# Substitutions in a minibinder against a Bacteroidales AraC/XylS-type protein

The target was an HTH araC/xylS-type domain-containing protein from Bacteroidales, possibly a single domain of it.

Target sequence: MNRNLRCVIKRVLYLSGLFEKDPVLKFVKLSDSLLVGGKRAEELLLTKRLYLDPCLTVTKLAKEAATNRTYLSNYINSEKGCNFRQYVNLLRAAQALKLIESEKMETLSDVAIQSGFSNLRSLNRAFIAVYGKLPSQVRREYLRDKHS

Starting minibinder sequence: EKIKLKDGTEIYFSPDPKSARKNAWGIPIVTLKLPDGKTIDAFQFPMKIEKDEKGKERLRVSHMSLDGEISFYLIYLEEDKDGNLVFRVERLN

The predicted pose of the binder on its target:
């Protein structure tokens, strides 16, 4: 008989291996004002696709969302499990993957620029970190699977 | 272990935390089986336990597909008529 459904949820998720530790023990509660500012900043980031700007910084985004850098950094760490730079590069890598699969770009250098990376080298590093593969490998595999 | 969503999507859990697949930044990657039977991989963001407007506890879960689509789910733990624990899942988007 479970008297605390919260405890049961934590045990099920912990034992299933989704978390290394109890999810409640890992979560940092944010204040209401910090949560609101962070949500606004992320909404702007996603709806305006600000990650496509290679010059984007946490300070620039915080300013646009009328919050501060520290609050925004804490929000991203808590909600995404990574730092701001990693989250932005995750979004950029996902955009690059979408562009590769669209087959509308002639070069991976163009993919890098259109995804918000400064250059192909930065795209390559992000793809290895995010997907474990170079963009050229992903493109080659996509084209092979599509035409098999 | 899996959680089945209202639309038929299935989220599979690894029984061994050391076997959990992660990217280089430590973000877990999970496999979702969509209602049409297609499987996709997605990044799993930290889960949050919260209360709804009625005070009932729920787990808030979010994923980002490899190509950037973010999805949100609310998971409730409930008992069925036989006393078995079941998940009820609501998709927010």
């Amino acid at each position: 008989m479970n008297r605390n459904l919260r405890c049961v949820i934590k045990r099920v998720l912990y034992l299933s291996g989704l978390f290394e530790k109890d999810p409640v023990l890992k979560f940092v509660k944010l204040s209401d004002s910090l949560l609101v500012g962070g949500k606004r900043a992320e909404e702007l980031l996603l709806t305006k696709r600000l990650y496509l700007d290679p010059c984007l910084t946490v300070t620039k985004l915080a300013k646009e969302a009328a919050t501060n850098r520290t609050y925004l950094s804490n929000y991203i760490n808590s909600e995404k499990g990574c730092n701001f730079r990693q989250y932005v590069n995750l979004l950029r890598a996902a955009q690059a993957l979408k562009l590769i699969e669209s087959e509308k770009m002639e070069t991976l250098s163009d993919v890098a620029i259109q995804s918000g990376f400064s250059n192909l080298r930065s795209l390559n590093r992000a793809f290895i970190a995010v997907y474990g593969k170079l963009p050229s490998q992903v493109r080659r595999e996509y084209l092979r699977d599509k035409h098999s | 272990e899996k959680i089945k969503l209202k639309d038929g999507t299935e989220i599979y859990f690894s029984p061994d935390p050391k076997s959990a697949r992660k990217n280089a930044w430590g973000i877990p990657i999970v496999t979702l089986k969509l209602p049409d039977g297609k499987t996709i991989d997605a990044f799993q963001f930290p889960m949050k336990i919260e209360k709804d407007e009625k005070g009932k506890e729920r787990l808030r879960v979010s994923h980002m597909s490899l190509d950037g689509e973010i999805s949100f789910y609310l998971i409730y733990l409930e008992e069925d008529k036989d006393g078995n624990l079941v998940f009820r899942v609501e998709r927010l988007n």

All structures and binding changes described here are a computational model's predictions, not experimental observations.

## Round 1: M47P and M64L

The binder substitutions M47P and M64L were strongly disfavored by the calculation, and the starting design remained the parent sequence. M47, in a loop, had rested against target L13 and L18, and M64, on a strand, against target L90. The variant could not be placed reliably, so neither substitution could be singled out.

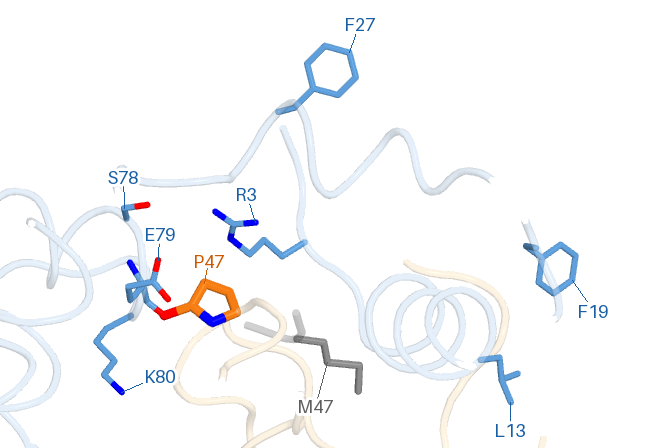
M47P near target L13 and F27, with the old side chain in gray, the new one in orange and target residues in blue. These views use one predicted model apiece and draw its polar contacts as dashes; the description keeps to bonds found in a majority of the models.

## Round 2: K48S and L59A

K48S with L59A was predicted to bind more weakly and was dropped. Binder K48 had hydrogen-bonded to target S78, including its backbone, and lain along target E79; serine lost those bonds and only grazed E79. On the neighboring strand, alanine gave up L59's contact with target L13. Both side chains were probably too short to reach their partners.

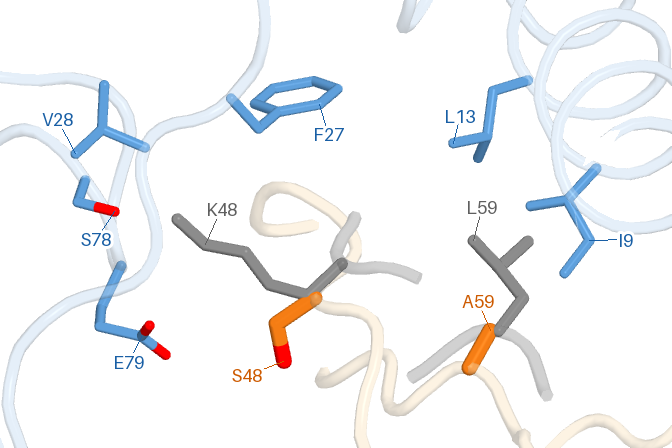
K48S and L59A with target I9, L13, S78 and E79.

## Round 3: F13M

F13M alone was predicted to impair binding severely, so the parent sequence stood. The binder's loop phenylalanine had leaned on target S16 and L18. Methionine is also hydrophobic, and with no dependable model of this complex, the size of the penalty went unexplained.

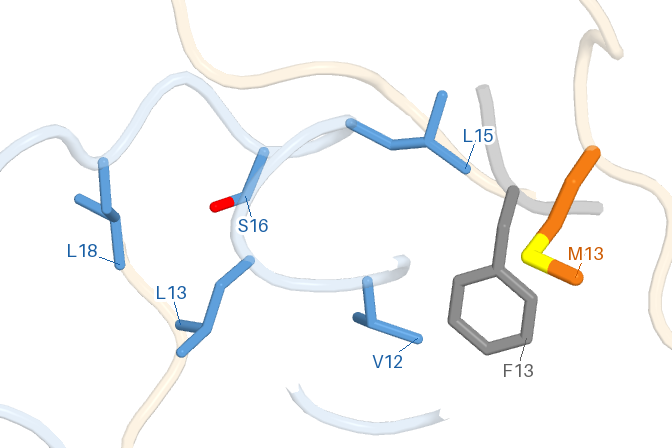
F13M beside target L15, S16 and L18.

## Round 4: I49M and M64Y

With I49M and M64Y, the design was far less likely to bind, by the model, and was discarded. Binder I49 had only brushed target F27, while M64 had met target L90. Again the arrangement of the two chains was uncertain. Both failed pairs that replaced M64 hinted that its flexible side chain mattered, though neither isolated it.

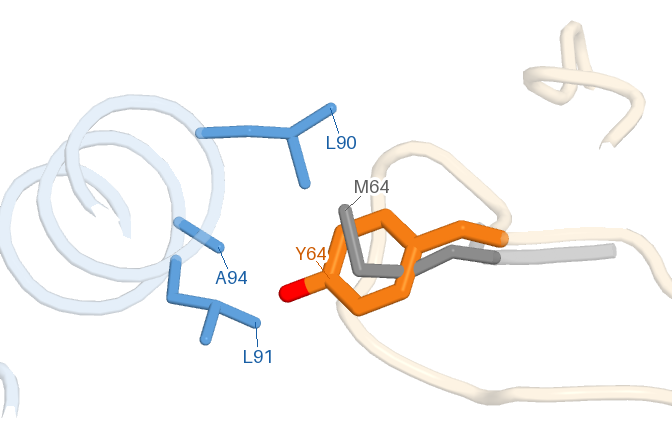
M64Y near target L90, L91 and A94.

## Round 5: K6P and W25F

K6P with W25F was expected to enhance affinity, and this variant became the parent sequence. Binder loop position 6 had no persistent target contact before or after. In another loop, F25 kept all of tryptophan's partners: target Q86, N89, L90, A129 and V130. The smaller ring may have fitted this pocket more comfortably, or proline may have stiffened its own loop; the contacts did not distinguish these possibilities.

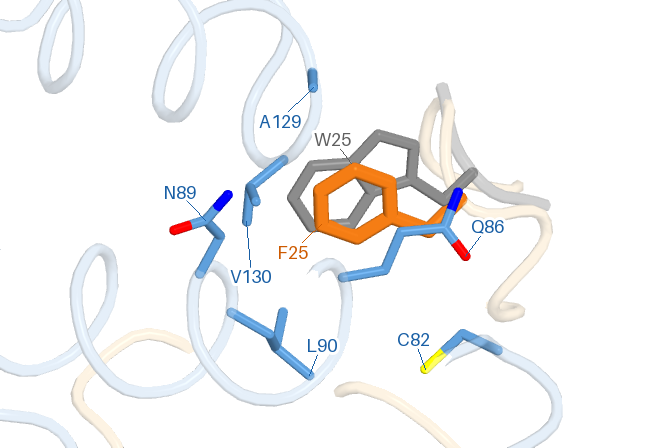
W25F among target Q86, N89, L90, A129 and V130.

## Round 6: M47P and Y73N

The calculation favored M47P with Y73N, and both were carried forward. Where M47 had touched target L13, proline met both I9 and L13; strand position 73 stayed clear of the target. The binder settled differently, moving M64 from target L90 to L91 and bringing binder E69 against target K98.

A compact, rigid proline plausibly suited this hydrophobic helix face, although the credit could not be divided. Its failure in round 1 may therefore have reflected M64L or the earlier background.

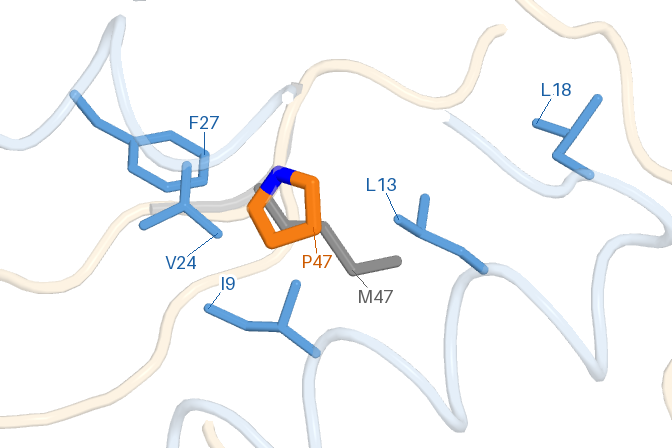
M47P beside target I9, L13 and L18.

## Round 7: F13I and P46Y

F13I with P46Y left predicted binding about the same and was not adopted. Isoleucine preserved the contact that binder F13 now made with target L15. Tyrosine at loop position 46 abandoned proline's seat on target E79, K80 and G81 and reached target L13 and K26, apparently trading one set of contacts for a comparable one.

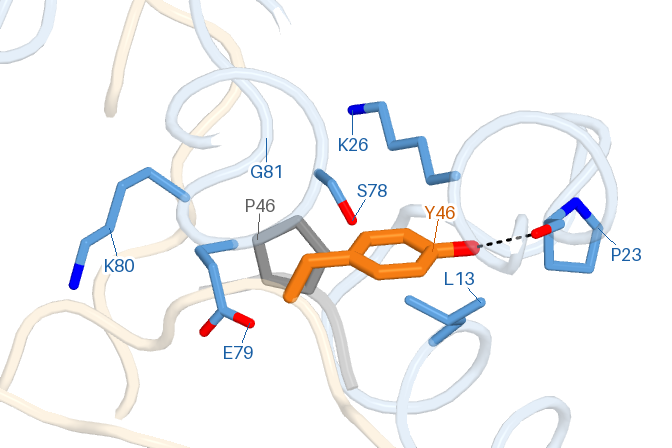
P46Y with target L13, K26, E79, K80 and G81.

## Round 8: F13G

The calculation was essentially indifferent to F13G, and the parent sequence was kept. Removing the binder's ring left only glancing contact with target L15 and S16. That suggested the side chain contributed little in this background, and made the earlier methionine result hard to ascribe to lost packing alone.

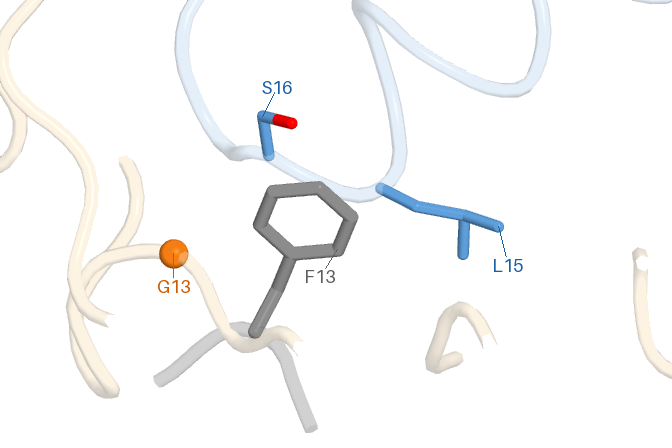
F13G next to target L15 and S16.

## Round 9: A24P and F43R

A24P with F43R was expected to reduce affinity sharply and was rejected. Binder A24 had formed a backbone-to-backbone hydrogen bond with target A129; proline, which lacks an amide hydrogen, kept the touch but not the bond. On a binder strand, F43 had sat against target L90, V130 and Y131. Arginine hydrogen-bonded to the V130 backbone but lost Y131, and the binder moved. The missing backbone bond and a charge on a hydrophobic patch were both plausible costs.

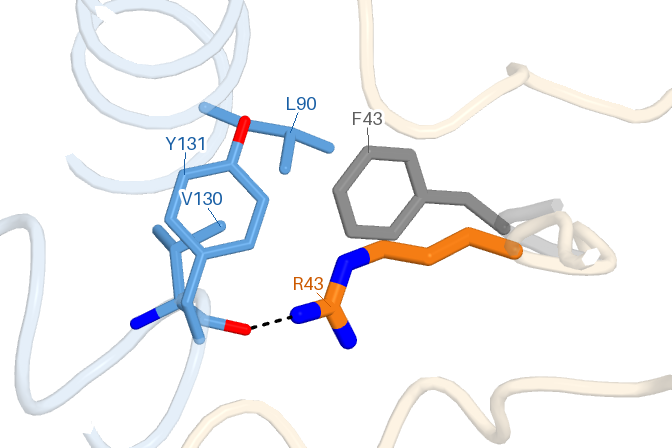
F43R against target L90, V130 and Y131.

## Round 10: N23D and D67R

N23D and D67R together were predicted to bind much more weakly, leaving the parent sequence unchanged. Binder D67 had lain against target L97 and K98, close to the like charge of target E101. Arginine turned that apparent repulsion into a salt bridge but lost K98. Meanwhile, aspartate at strand position 23 barely reached target V130, which asparagine had contacted well, and binder F43 lost target Y131. Disruption of that patch may have outweighed the new ion pair.

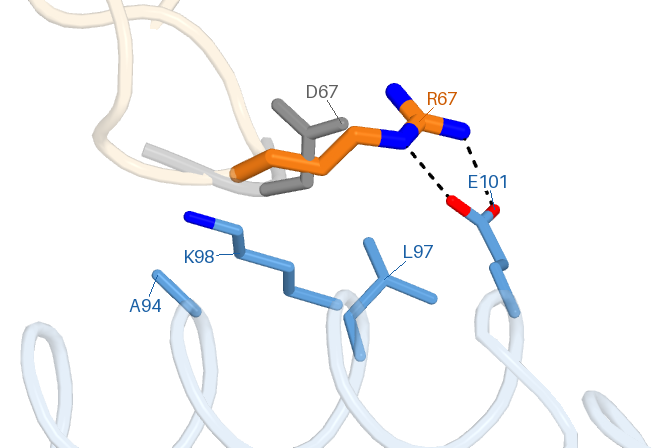
D67R near target L97, K98 and E101.

## Round 11: K22L

K22L was predicted to improve binding and gave the new parent sequence. The binder's strand lysine had formed a salt bridge with target E20, whereas leucine had no lasting target contact. Elsewhere, binder F13 gained target V12 and binder P15 gained target L15. The benefit belonged to this one substitution but seemed indirect, perhaps through closer seating against that helix.

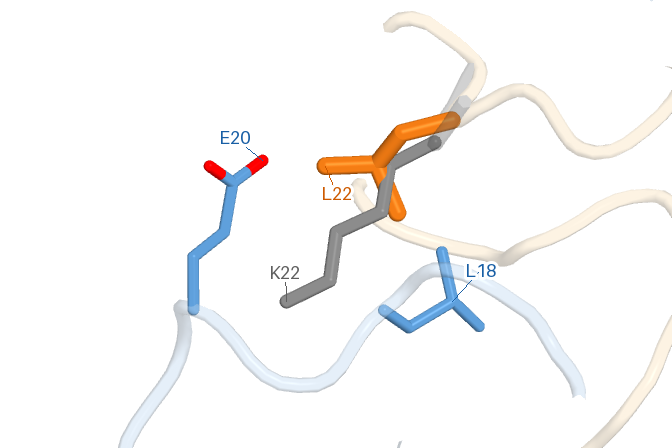
K22L near target L18 and E20.

## Round 12: P46N and L85N

The model rated P46N with L85N far less likely to bind, and the pair was set aside. Binder P46 had sat on target E79, K80 and G81, and strand residue L85 on target V8 and R11. No trustworthy complex emerged. Polar asparagine would be a poor partner for that valine and might also have loosened the loop at 46, but the effects were inseparable.

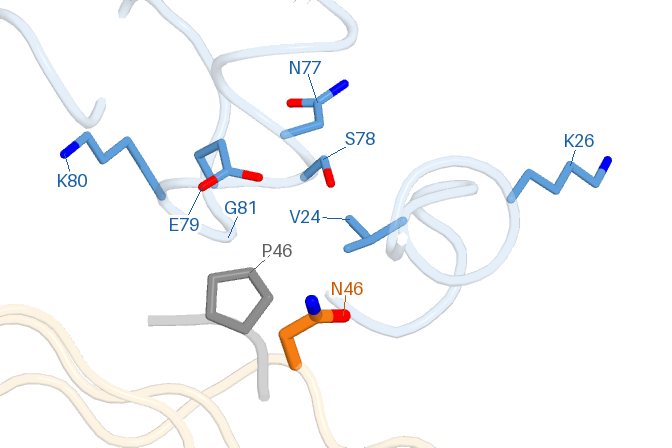
P46N near target E79, K80 and G81.

## Round 13: F13Y and E57N

F13Y with E57N was heavily disfavored by the calculation and went no further. Binder F13 had contacted target V12 and L15, and strand residue E57 had contacted target N2. Neither replacement held a target contact. The binder was displaced, also losing N23's hydrogen bond to the target V130 backbone, so the disturbance extended well beyond the two sites.

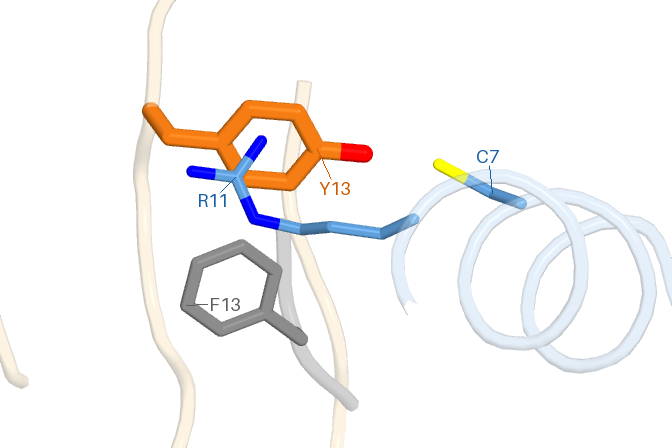
F13Y near target C7 and R11, with the old binder laid onto the new pose.

## Round 14: F13Y and D41E

F13Y with D41E was expected to leave affinity roughly unchanged and was not retained. This time tyrosine kept target V12 and L15, while binder strand position 41 remained out of contact. Tyrosine could evidently be accommodated, which cast suspicion on E57N, or its combination with F13Y, in the previous round.

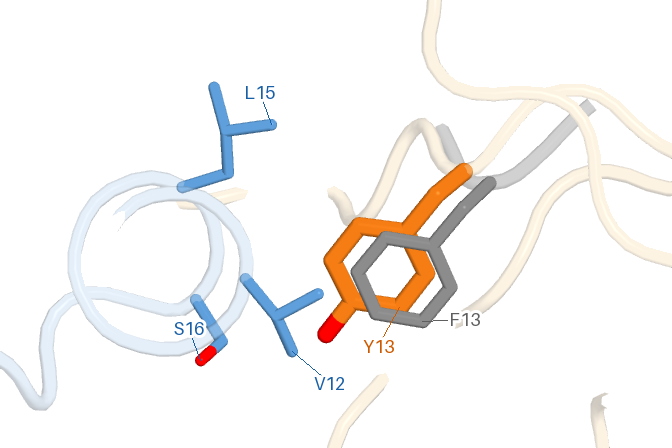
F13Y against target V12, L15 and S16.

## Round 15: F45E and Y76D

A large predicted loss of binding followed F45E and Y76D, and neither was kept. Glutamate at binder loop position 45 preserved the contact with target K80 and added a salt bridge to it. Aspartate at strand position 76, however, lost tyrosine's contacts with target L5 and V8, and binder F25 lost target L90. The ion pair apparently could not repay the loss of hydrophobic packing.

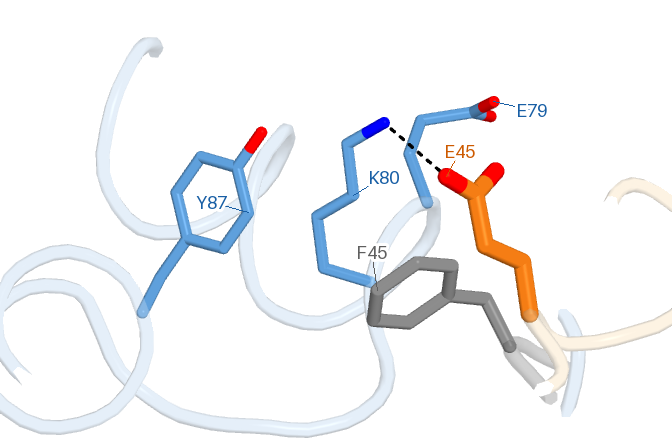
F45E near target E79, K80 and Y87.

## Round 16: I49V and E57R

I49V with E57R made little difference to predicted binding, so the parent sequence stayed. Valine shifted the binder's contact from target L5 and I9 to M1 and L5, remaining on hydrophobic surface. Arginine lost E57's contact with target N2, suggesting that neither this contact nor the negative charge was essential.

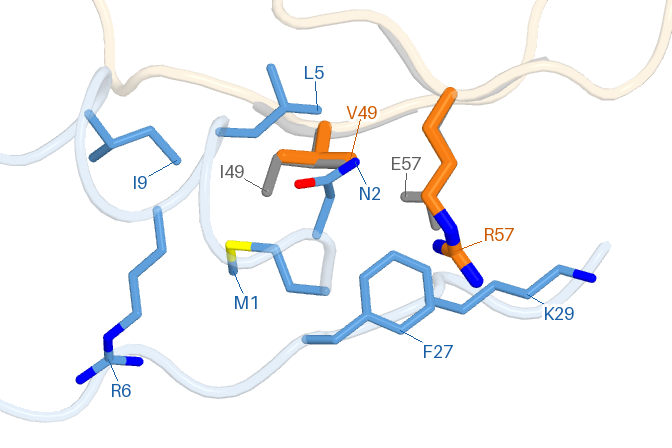
I49V and E57R with target M1, N2, L5, R6 and I9.

## Round 17: F13L and E57L

F13L with E57L was predicted to bind far more weakly and was discarded. Binder L13 only skimmed target V12 and lost target L15, while L57 no longer met target N2. The binder moved, again breaking N23's hydrogen bond to target V130. Since glutamate and arginine had both been tolerated at 57, a long, charged side chain might have been preferred there, though every replacement came with a second substitution.

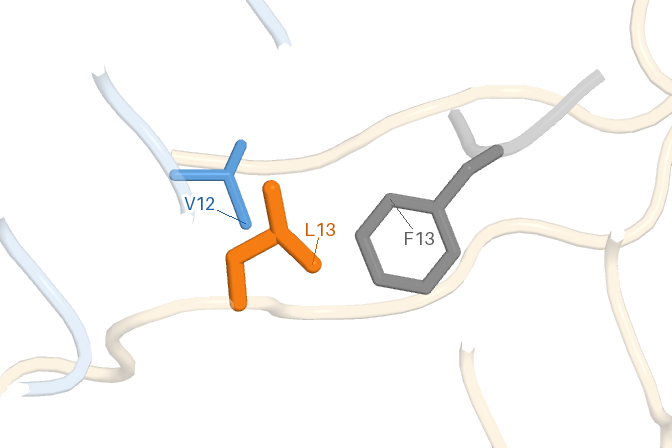
F13L near target V12, with the old binder laid onto the new pose.

## Round 18: F13Y and K54D

The calculation disfavored F13Y with K54D, and the parent sequence was retained. Tyrosine contacted target L15 and S16 instead of V12 and L15, and binder P15 lost target L15. Binder loop position 54 touched the target in neither form. Given round 14, K54D may have acted indirectly, but the contacts did not show how.

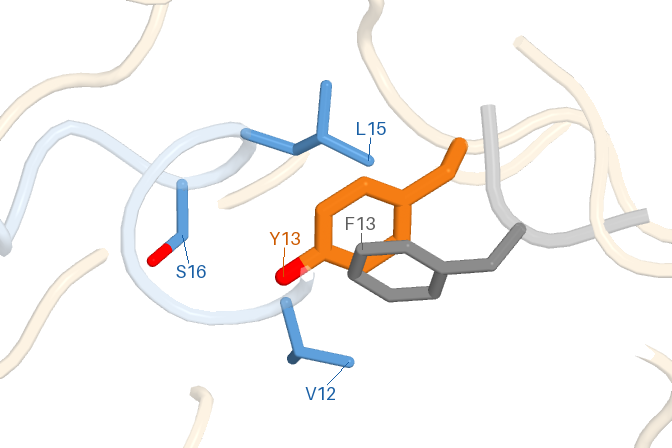
F13Y near target V12, L15 and S16, with the old binder laid onto the new pose.

## The final design

The best design came from round 11 and carried K6P, K22L, W25F, M47P and Y73N. It was predicted to bind far more tightly than the starting design, with a confidently modelled interface.

Final sequence: EKIKLPDGTEIYFSPDPKSARLNAFGIPIVTLKLPDGKTIDAFQFPPKIEKDEKGKERLRVSHMSLDGEISFNLIYLEEDKDGNLVFRVERLN

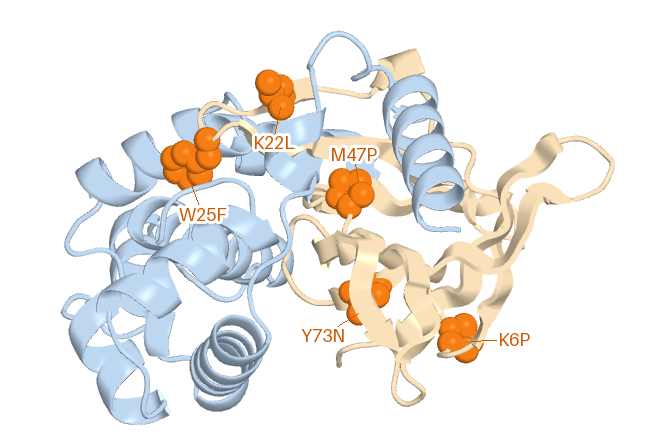
The whole final complex, with the target in pale blue, the binder in pale orange and side chains that differ from the start as orange spheres.

## What the predictions favor against this target

The predictions favored covering two largely hydrophobic surfaces. Around target L90, A129, V130 and Y131, that meant aromatic rings at binder 25 and 43, methionine at 64 beside target L91, and hydrogen bonds to the target backbone from N23 and A24. Along target L5, V8, I9, V12 and L13, it meant nonpolar or aromatic side chains at binder P47, I49, L59, Y76, L85 and F87.

Between these surfaces, binder F45 and P46 covered the turn around target K80, while K48 supplied a long hydrogen-bond donor for target S78 and R60 a positive charge for target E79. Binder position 13 accepted several residues, but unpredictably, and position 57 fared best with a long, charged side chain.

The disfavored designs, mostly double substitutions, argued against shortening K48 and L59, replacing M64, putting proline at 24, or making the hydrophobic contacts polar. New salt bridges did not rescue designs that lost packing, and the only improvement traced to a single substitution gave one up.